User: The target is the bacterial Stage 0 sporulation protein A homolog.

Target sequence: MAKNIRVLIVEDHDMARMGLSVVLGNHPNIEVVAMCADGQDGVDKALELIPDVVVMDIGLPTIDGIEATKRIKASNNKIKVLMYTSREDEDDIFDSFQAGADGYITKGATSEQTVSAVLAVSEGAGWLDPAIAKVVLTNIRRTNTNTERKGEINYKLGKNLYGLTEREMEVLALIVDGLTNPQIAEKLVITISTTKTHVHSILQKLYVNTRSKAISMAMKEGLV

Starting binder: MKEDLRFVVRRLKQLAKQRGISIDEVFDTPEGHPLYVLALYYLRELFGIEAVTEEEAVKYVEEN

Folding the sequences together gives this model.
Amino acid sequence: MAKNIRVLIVEDHDMARMGLSVVLGNHPNIEVVAMCADGQDGVDKALELIPDVVVMDIGLPTIDGIEATKRIKASNNKIKVLMYTSREDEDDIFDSFQAGADGYITKGATSEQTVSAVLAVSEGAGWLDPAIAKVVLTNIRRTNTNTERKGEINYKLGKNLYGLTEREMEVLALIVDGLTNPQIAEKLVITISTTKTHVHSILQKLYVNTRSKAISMAMKEGLV
Amino acid sequence: MKEDLRFVVRRLKQLAKQRGISIDEVFDTPEGHPLYVLALYYLRELFGIEAVTEEEAVKYVEEN
């Protein structure tokens, strides 16, 4: 039985929108169920019609395609989103995937490539070419360098160098992440008073007199 | 390419551990979704798997 892939097109330029409709609609397994010229309208129609794939331009009136993608995926993550755009900015590429996009093609793509991308994304495959994959990976490595450092607690080093307990190391990590004492208390499910006691003990054991110096030392020494 | 996939797998596991959630739940987070799409891409390119299911991706990450 032939698969009928239901596609919503969201594109504000009339000629581009109609051209895309013809290209996709000529394929025997693809049905274009609606076309929108506006980001908010695109979100509304996606959630009303529940298409298999949304072909989403970024540069849209009302809300842009990245925000529209985020809203669609937050409401129904089974709807697949293929970004279709002239935008080649590395931040737009990464932000699109962070918003939940399943694929990314540029408007320079051929009709054949566009159809292939829709078919692939509908089947659960991500659609990236090598250049897009490199952009995404490079952004992740840059961001995660900072996050990995914050997220790893060297319990043995803290104990051996400064006599810090496991709990004190957990509190220190949250201090380095920028949490206030009330936020630390909430996260660890302890009282603010207990949190203050941990912070005081940490300062004493690190031989510093300010929270700021504790953060600097913890990062410099690789404690967290 | 194999090193990049190892990095992606390691990072997915780290996010799951940090958040106390399963691998499949990580895929739906803003931090995890780009890693998931990269994993699908690398699995296709390295092993010729054209339509990796979410279940297969979870299994690969958990086993590697």

All structures and binding outcomes here are computed predictions, with no measurements behind them.

What do the binder edits Phe7→Val, Arg10→Glu, Arg11→Met and His33→Arg do?

Expert: Phe7 rests against the target's Leu137, Ile140 and Arg141, while Arg10 has no lasting partner. Arg11 hydrogen-bonds to target Asn144, and His33 to the backbone of target Gly100 and Ala101. This candidate is predicted to bind far more weakly. No reliable pose emerges; shrinking Phe7 or replacing His33 could be responsible, but the edits cannot be separated.

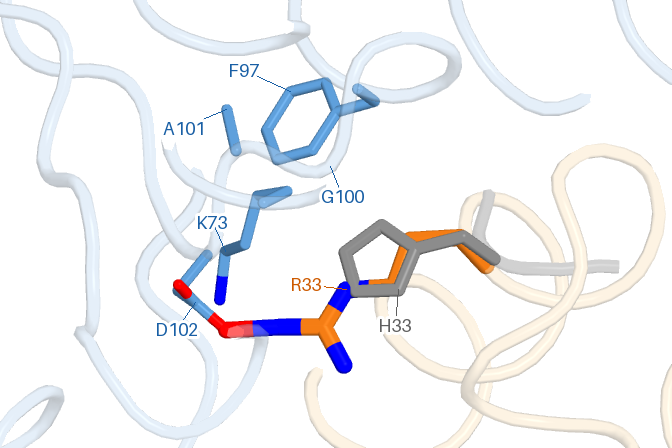
His33→Arg near target Phe97, Gly100 and Ala101, with the old side chain gray, the new one orange and target residues blue. The close-ups each come from a single predicted structure, whose polar contacts are dashed; some don't hold up in repeat predictions, and the text doesn't count them.

User: What about Leu43→Gln, Arg44→Ala, Phe47→Tyr and Ala51→Tyr on the starting binder?

Expert: Arg44 hydrogen-bonds to the target's Gly126 backbone, Ala51 grazes target Glu123, and the others make no consistent contact. Predicted binding is about unchanged, so the start remains the running best. The binder shifts, Ala44 loses the bond, Tyr51 meets target Glu123 and Ala125, and binder Pro30 meets target Gln98. Gains and losses may cancel.

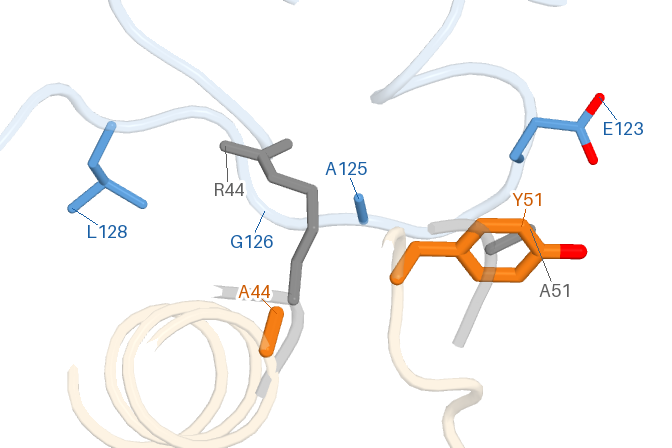
Ala51→Tyr and Arg44→Ala beside target Glu123, Ala125 and Gly126.

User: And His33→Phe, Pro34→Ala, Leu38→Asp and Tyr41→Arg?

Expert: Alongside His33's backbone bonds, Pro34 sits against target Phe94, Phe97 and Gln98, Leu38 against target Ala133, Val136 and Leu137, and Tyr41 against target Leu128 and Ala133. The predicted effect is strongly negative, with no dependable placement. Putting charges on this largely nonpolar surface is probably costly, though no single edit can be blamed.

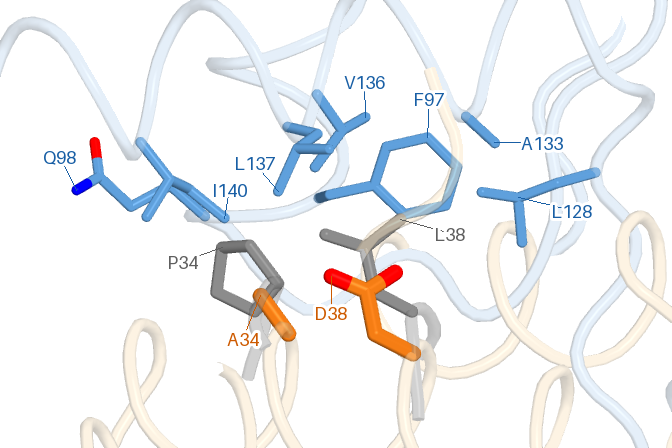
Pro34→Ala and Leu38→Asp laid onto the earlier pose, near target Phe97, Val136 and Leu137.

User: How do Arg11→Tyr and Val37→Asp fare?

Expert: Arg11 bonds to target Asn144, and Val37 nestles against target Phe97 and Leu128. The pair is expected to hurt badly, and its pose is uncertain. One plausible cause is that aspartate must shed water to sit among hydrocarbon side chains, which offer its charge nothing in return.

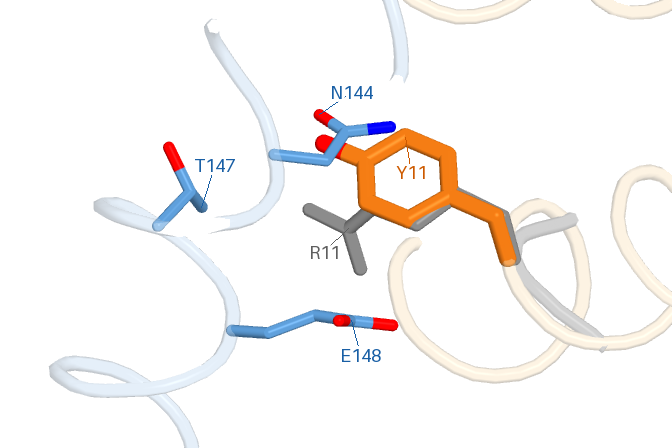
Arg11→Tyr laid onto the earlier pose, near target Asn144, Thr147 and Glu148.

User: What happens with Leu40→Gln and Glu54→Arg?

Expert: Leu40 only brushes target Gly124 and Gly126, and Glu54 has no regular contact. This candidate is predicted to bind more tightly and becomes the running best. In a shifted pose, Gln40 hydrogen-bonds to those glycines' backbones and lies against target Ala125, while binder Tyr41 reaches target Pro130. An amide likely suits exposed backbone better than leucine does, although Arg54, still without a partner, could contribute indirectly.

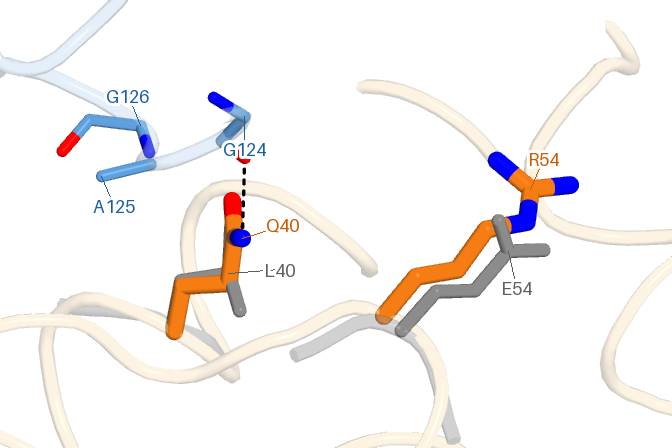
Leu40→Gln and Glu54→Arg with target Gly124, Ala125 and Gly126, the old binder laid onto the new pose.

User: From there, what about Phe7→Trp and Tyr41→Phe?

Expert: Phe7 touches target Leu137, Ile140 and Arg141; Tyr41 touches target Leu128, Pro130 and Ala133. The predicted effect is neutral, and neither edit is kept. The new rings retain those partners and Phe41 adds target Asp129, while binder Arg44 loses its bond to target Gly126. This suggests Tyr41's hydroxyl is dispensable.

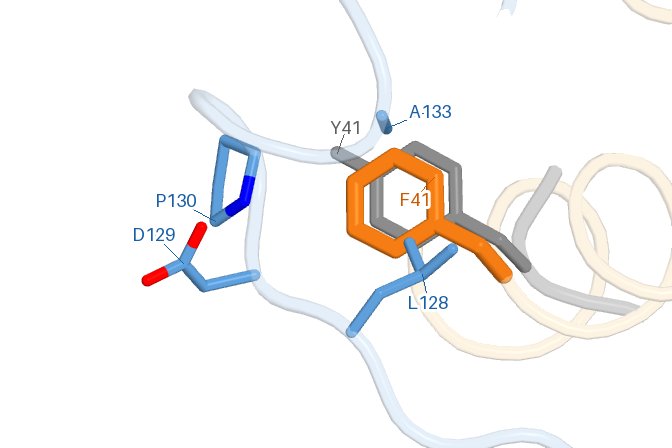
Tyr41→Phe against target Leu128, Asp129, Pro130 and Ala133.

User: And Pro30→Ile with Tyr41→Ala?

Expert: Pro30, in a binder loop, skims target Gln98, while Tyr41 covers the patch around target Leu128. These edits are predicted to diminish binding sharply, leaving no trustworthy pose. Alanine probably leaves the ring's space empty, and losing proline may also loosen the loop.

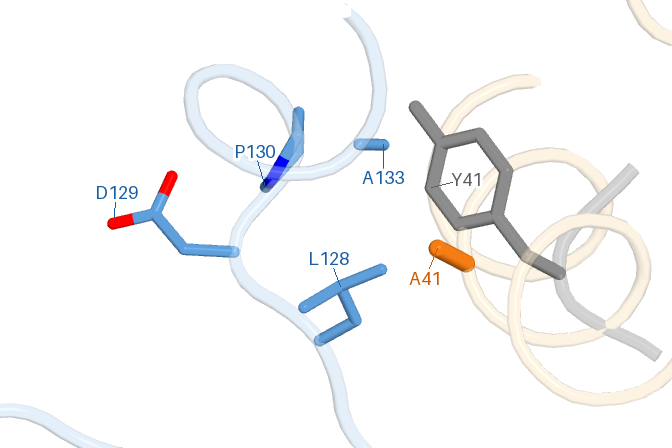
Tyr41→Ala beside target Leu128, Pro130 and Ala133.

User: What do Pro34→Met and Tyr42→Trp do?

Expert: Both lie in the binder's third helix, Pro34 against target Phe94, Phe97 and Gln98, and Tyr42 just reaching target Leu137. The candidate is predicted to bind much more weakly. Without a credible pose, crowding by the larger side chains is only a guess.

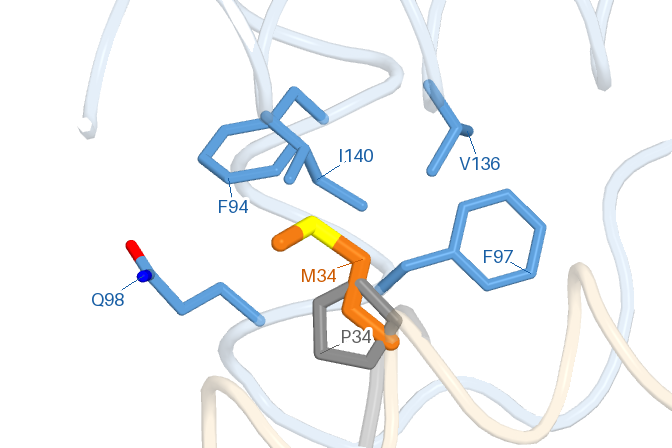
Pro34→Met laid onto the earlier pose, near target Phe94, Phe97 and Gln98.

User: How about Gln18→Val and Tyr41→Ile?

Expert: Gln18, in the first helix, has no stable contact; Tyr41 spans target Leu128, Pro130 and Ala133. The predicted effect is negative. The binder moves, Ile41 retains only target Leu128, and binder Val37 and Arg44 lose their contacts with that leucine. A short, branched side chain apparently covers this patch less well than a ring.

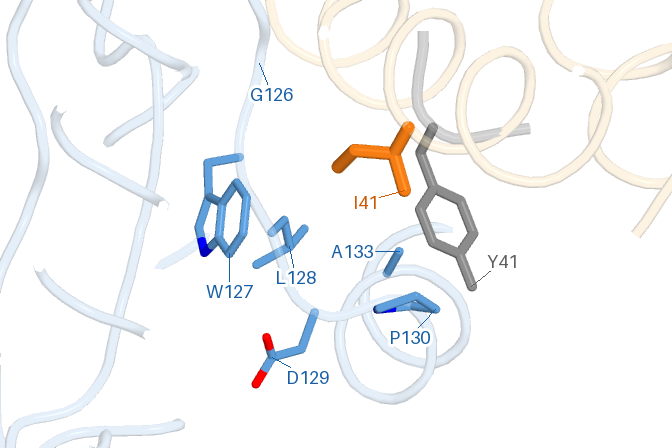
Tyr41→Ile near target Leu128, Pro130 and Ala133.

User: What follows from Arg11→Glu and Leu35→Ala?

Expert: In the running best, Arg11 only grazes target Asn144, and Leu35 leans on target Ile140. The pair is predicted to boost binding, and both edits carry forward. The pose shifts, with Glu11 lightly touching target Ile140 and Asn144, and Ala35 just reaching that isoleucine. These faint contacts do not explain the gain.

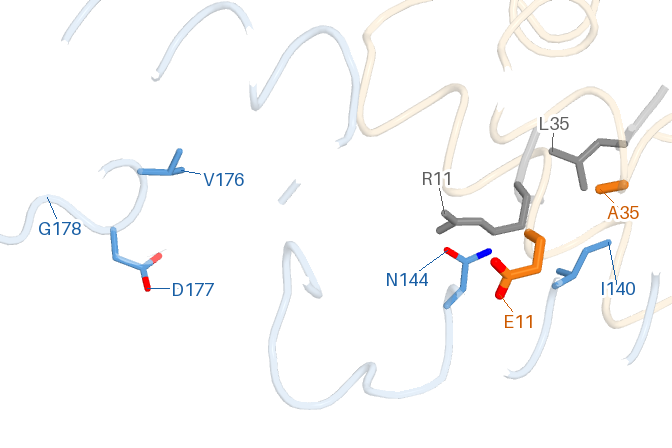
Arg11→Glu and Leu35→Ala near target Ile140 and Asn144.

User: And Gln18→Arg, Gln40→Lys, Leu43→Gln and Lys59→Arg?

Expert: Of these, only Gln40 consistently engages the target, at Gly124, Ala125 and Gly126. Binding is expected to stay about level, so the running best stands. Lys40 keeps just the backbone bond to target Gly124, and binder Arg44 loses its bond to the target's Leu128 backbone. Another hydrogen-bond donor seems tolerable at position 40.

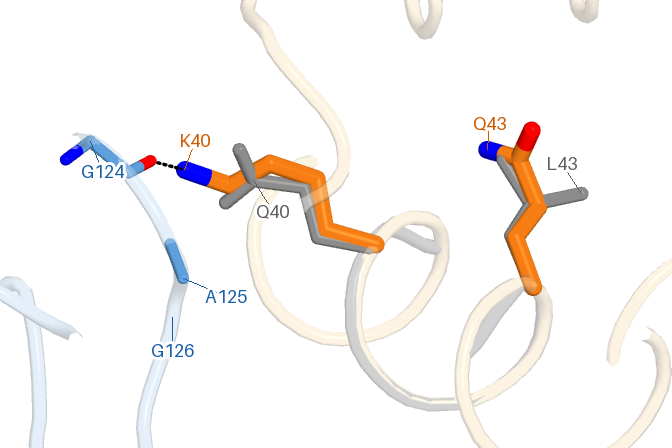
Gln40→Lys and Leu43→Gln with target Gly124, Ala125 and Gly126, the old binder laid onto the new pose.

User: What about Gln14→Arg, Ile49→Leu, Ala51→Tyr and Val58→Leu?

Expert: Ala51, in a loop, brushes target Ala125; the rest have no persistent partners. This set is expected to help and becomes the running best. Tyr51 lies across target Ala120, Glu123 and Ala125, and Arg14 skims target Asn144. Binder Tyr41 gains target Asp129, while Arg44 loses its bond to target Gly126. The new ring's broader coverage is a likely contributor, but it is not isolated here, and the earlier candidate containing it shows no net gain.

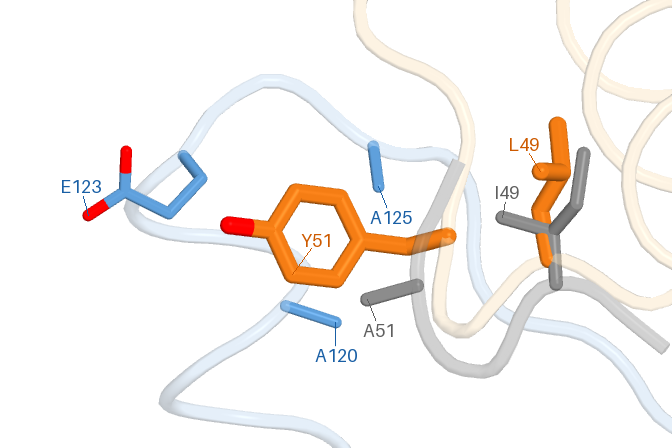
Ala51→Tyr and Ile49→Leu with target Ala120, Glu123 and Ala125.

User: How do Gln18→Ile and His33→Arg compare with that?

Expert: Gln18 still lacks a partner. His33 sits against target Phe97 and Gly100 and bonds to the backbone of target Gly100 and Ala101. The candidate is predicted to bind more weakly. Arg33 keeps the packing but not the hydrogen bonds. Binder Asp28, Pro34 and Tyr41 also lose target Asn77, Ile140 and Asp129, respectively. Compact histidine probably positions its polar atoms better than the longer arginine.

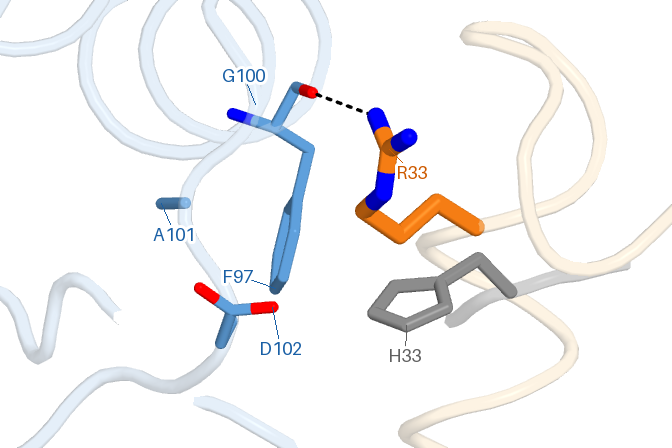
His33→Arg beside target Phe97, Gly100 and Ala101.

User: And Gln18→Glu with Tyr51→Glu?

Expert: Only Tyr51 has steady contacts, with target Ala120, Glu123 and Ala125. These edits are expected to hurt. Glu51 keeps the alanines but loses target Glu123, and binder Tyr41 loses target Asp129, although Arg44 regains target Gly126. Repulsion between the glutamates and loss of the ring are plausible causes.

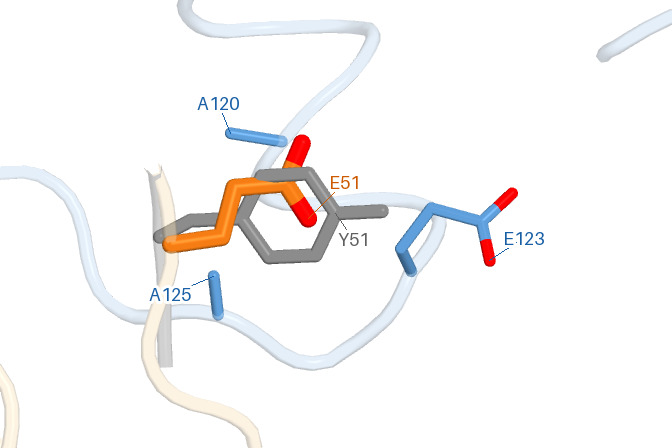
Tyr51→Glu beside target Ala120, Glu123 and Ala125.

User: What do Gln18→Ser and Arg19→Asn do?

Expert: Neither original residue holds a contact with the target. The predicted effect is severely negative, and no convincing pose remains. The contacts do not account for this; serine and asparagine favor helices less, so the first helix may be destabilized.

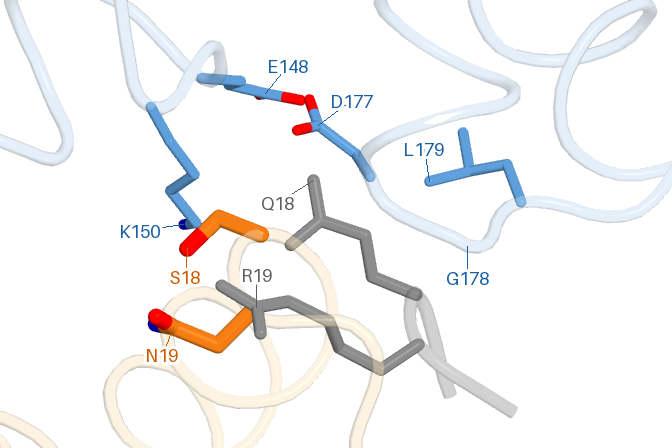
Gln18→Ser and Arg19→Asn laid onto the earlier pose, with target Glu148, Lys150 and Asp177.

User: Which design is best overall, and what does this target want?

Expert: The best combines Arg11→Glu, Gln14→Arg, Leu35→Ala, Leu40→Gln, Ile49→Leu, Ala51→Tyr, Glu54→Arg and Val58→Leu. It is predicted to bind far more tightly than the start, with a confidently modelled interface.

Final binder: MKEDLRFVVRELKRLAKQRGISIDEVFDTPEGHPAYVLAQYYLRELFGLEYVTREEALKYVEEN

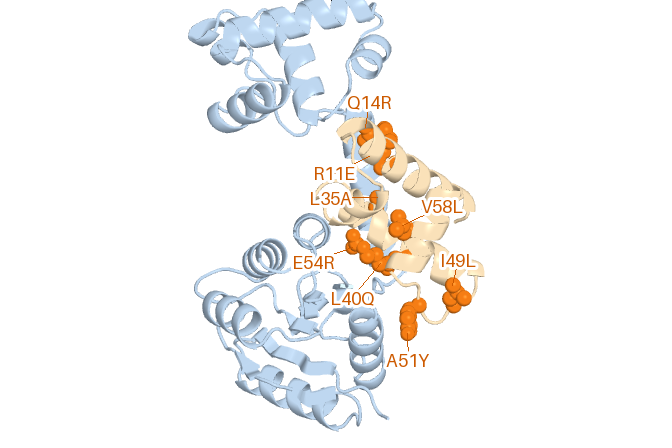
The whole final complex, with the target pale blue, the binder pale orange and side chains that differ from the start as orange spheres.

The predictions favor a nonpolar core on the binder's third helix: compact Pro34 and Val37 at target Phe97, Leu38 at target Val136 and Leu137, and an aromatic ring at position 41 over target Leu128 and Pro130. They also favor flanking rings, at position 7 against target Leu137 and Ile140, and probably at 51 against target Ala120, Glu123 and Ala125.

Around this core, they favor side chains that hydrogen-bond to the target's backbone: histidine at 33 and glutamine at 40, where lysine appears tolerated. In the final model, binder Asp4 forms a salt bridge with target Arg141, while Glu11 and Asp28 bond to target Asn144 and Asn77, though their individual worth is untested.

The predictions disfavor candidates with charges in the nonpolar core, a replaced Pro34, a nonaromatic residue at 41, arginine at 33, glutamate at 51, or poor helix formers at 18 and 19. Each warning is an inference from edits made in combination.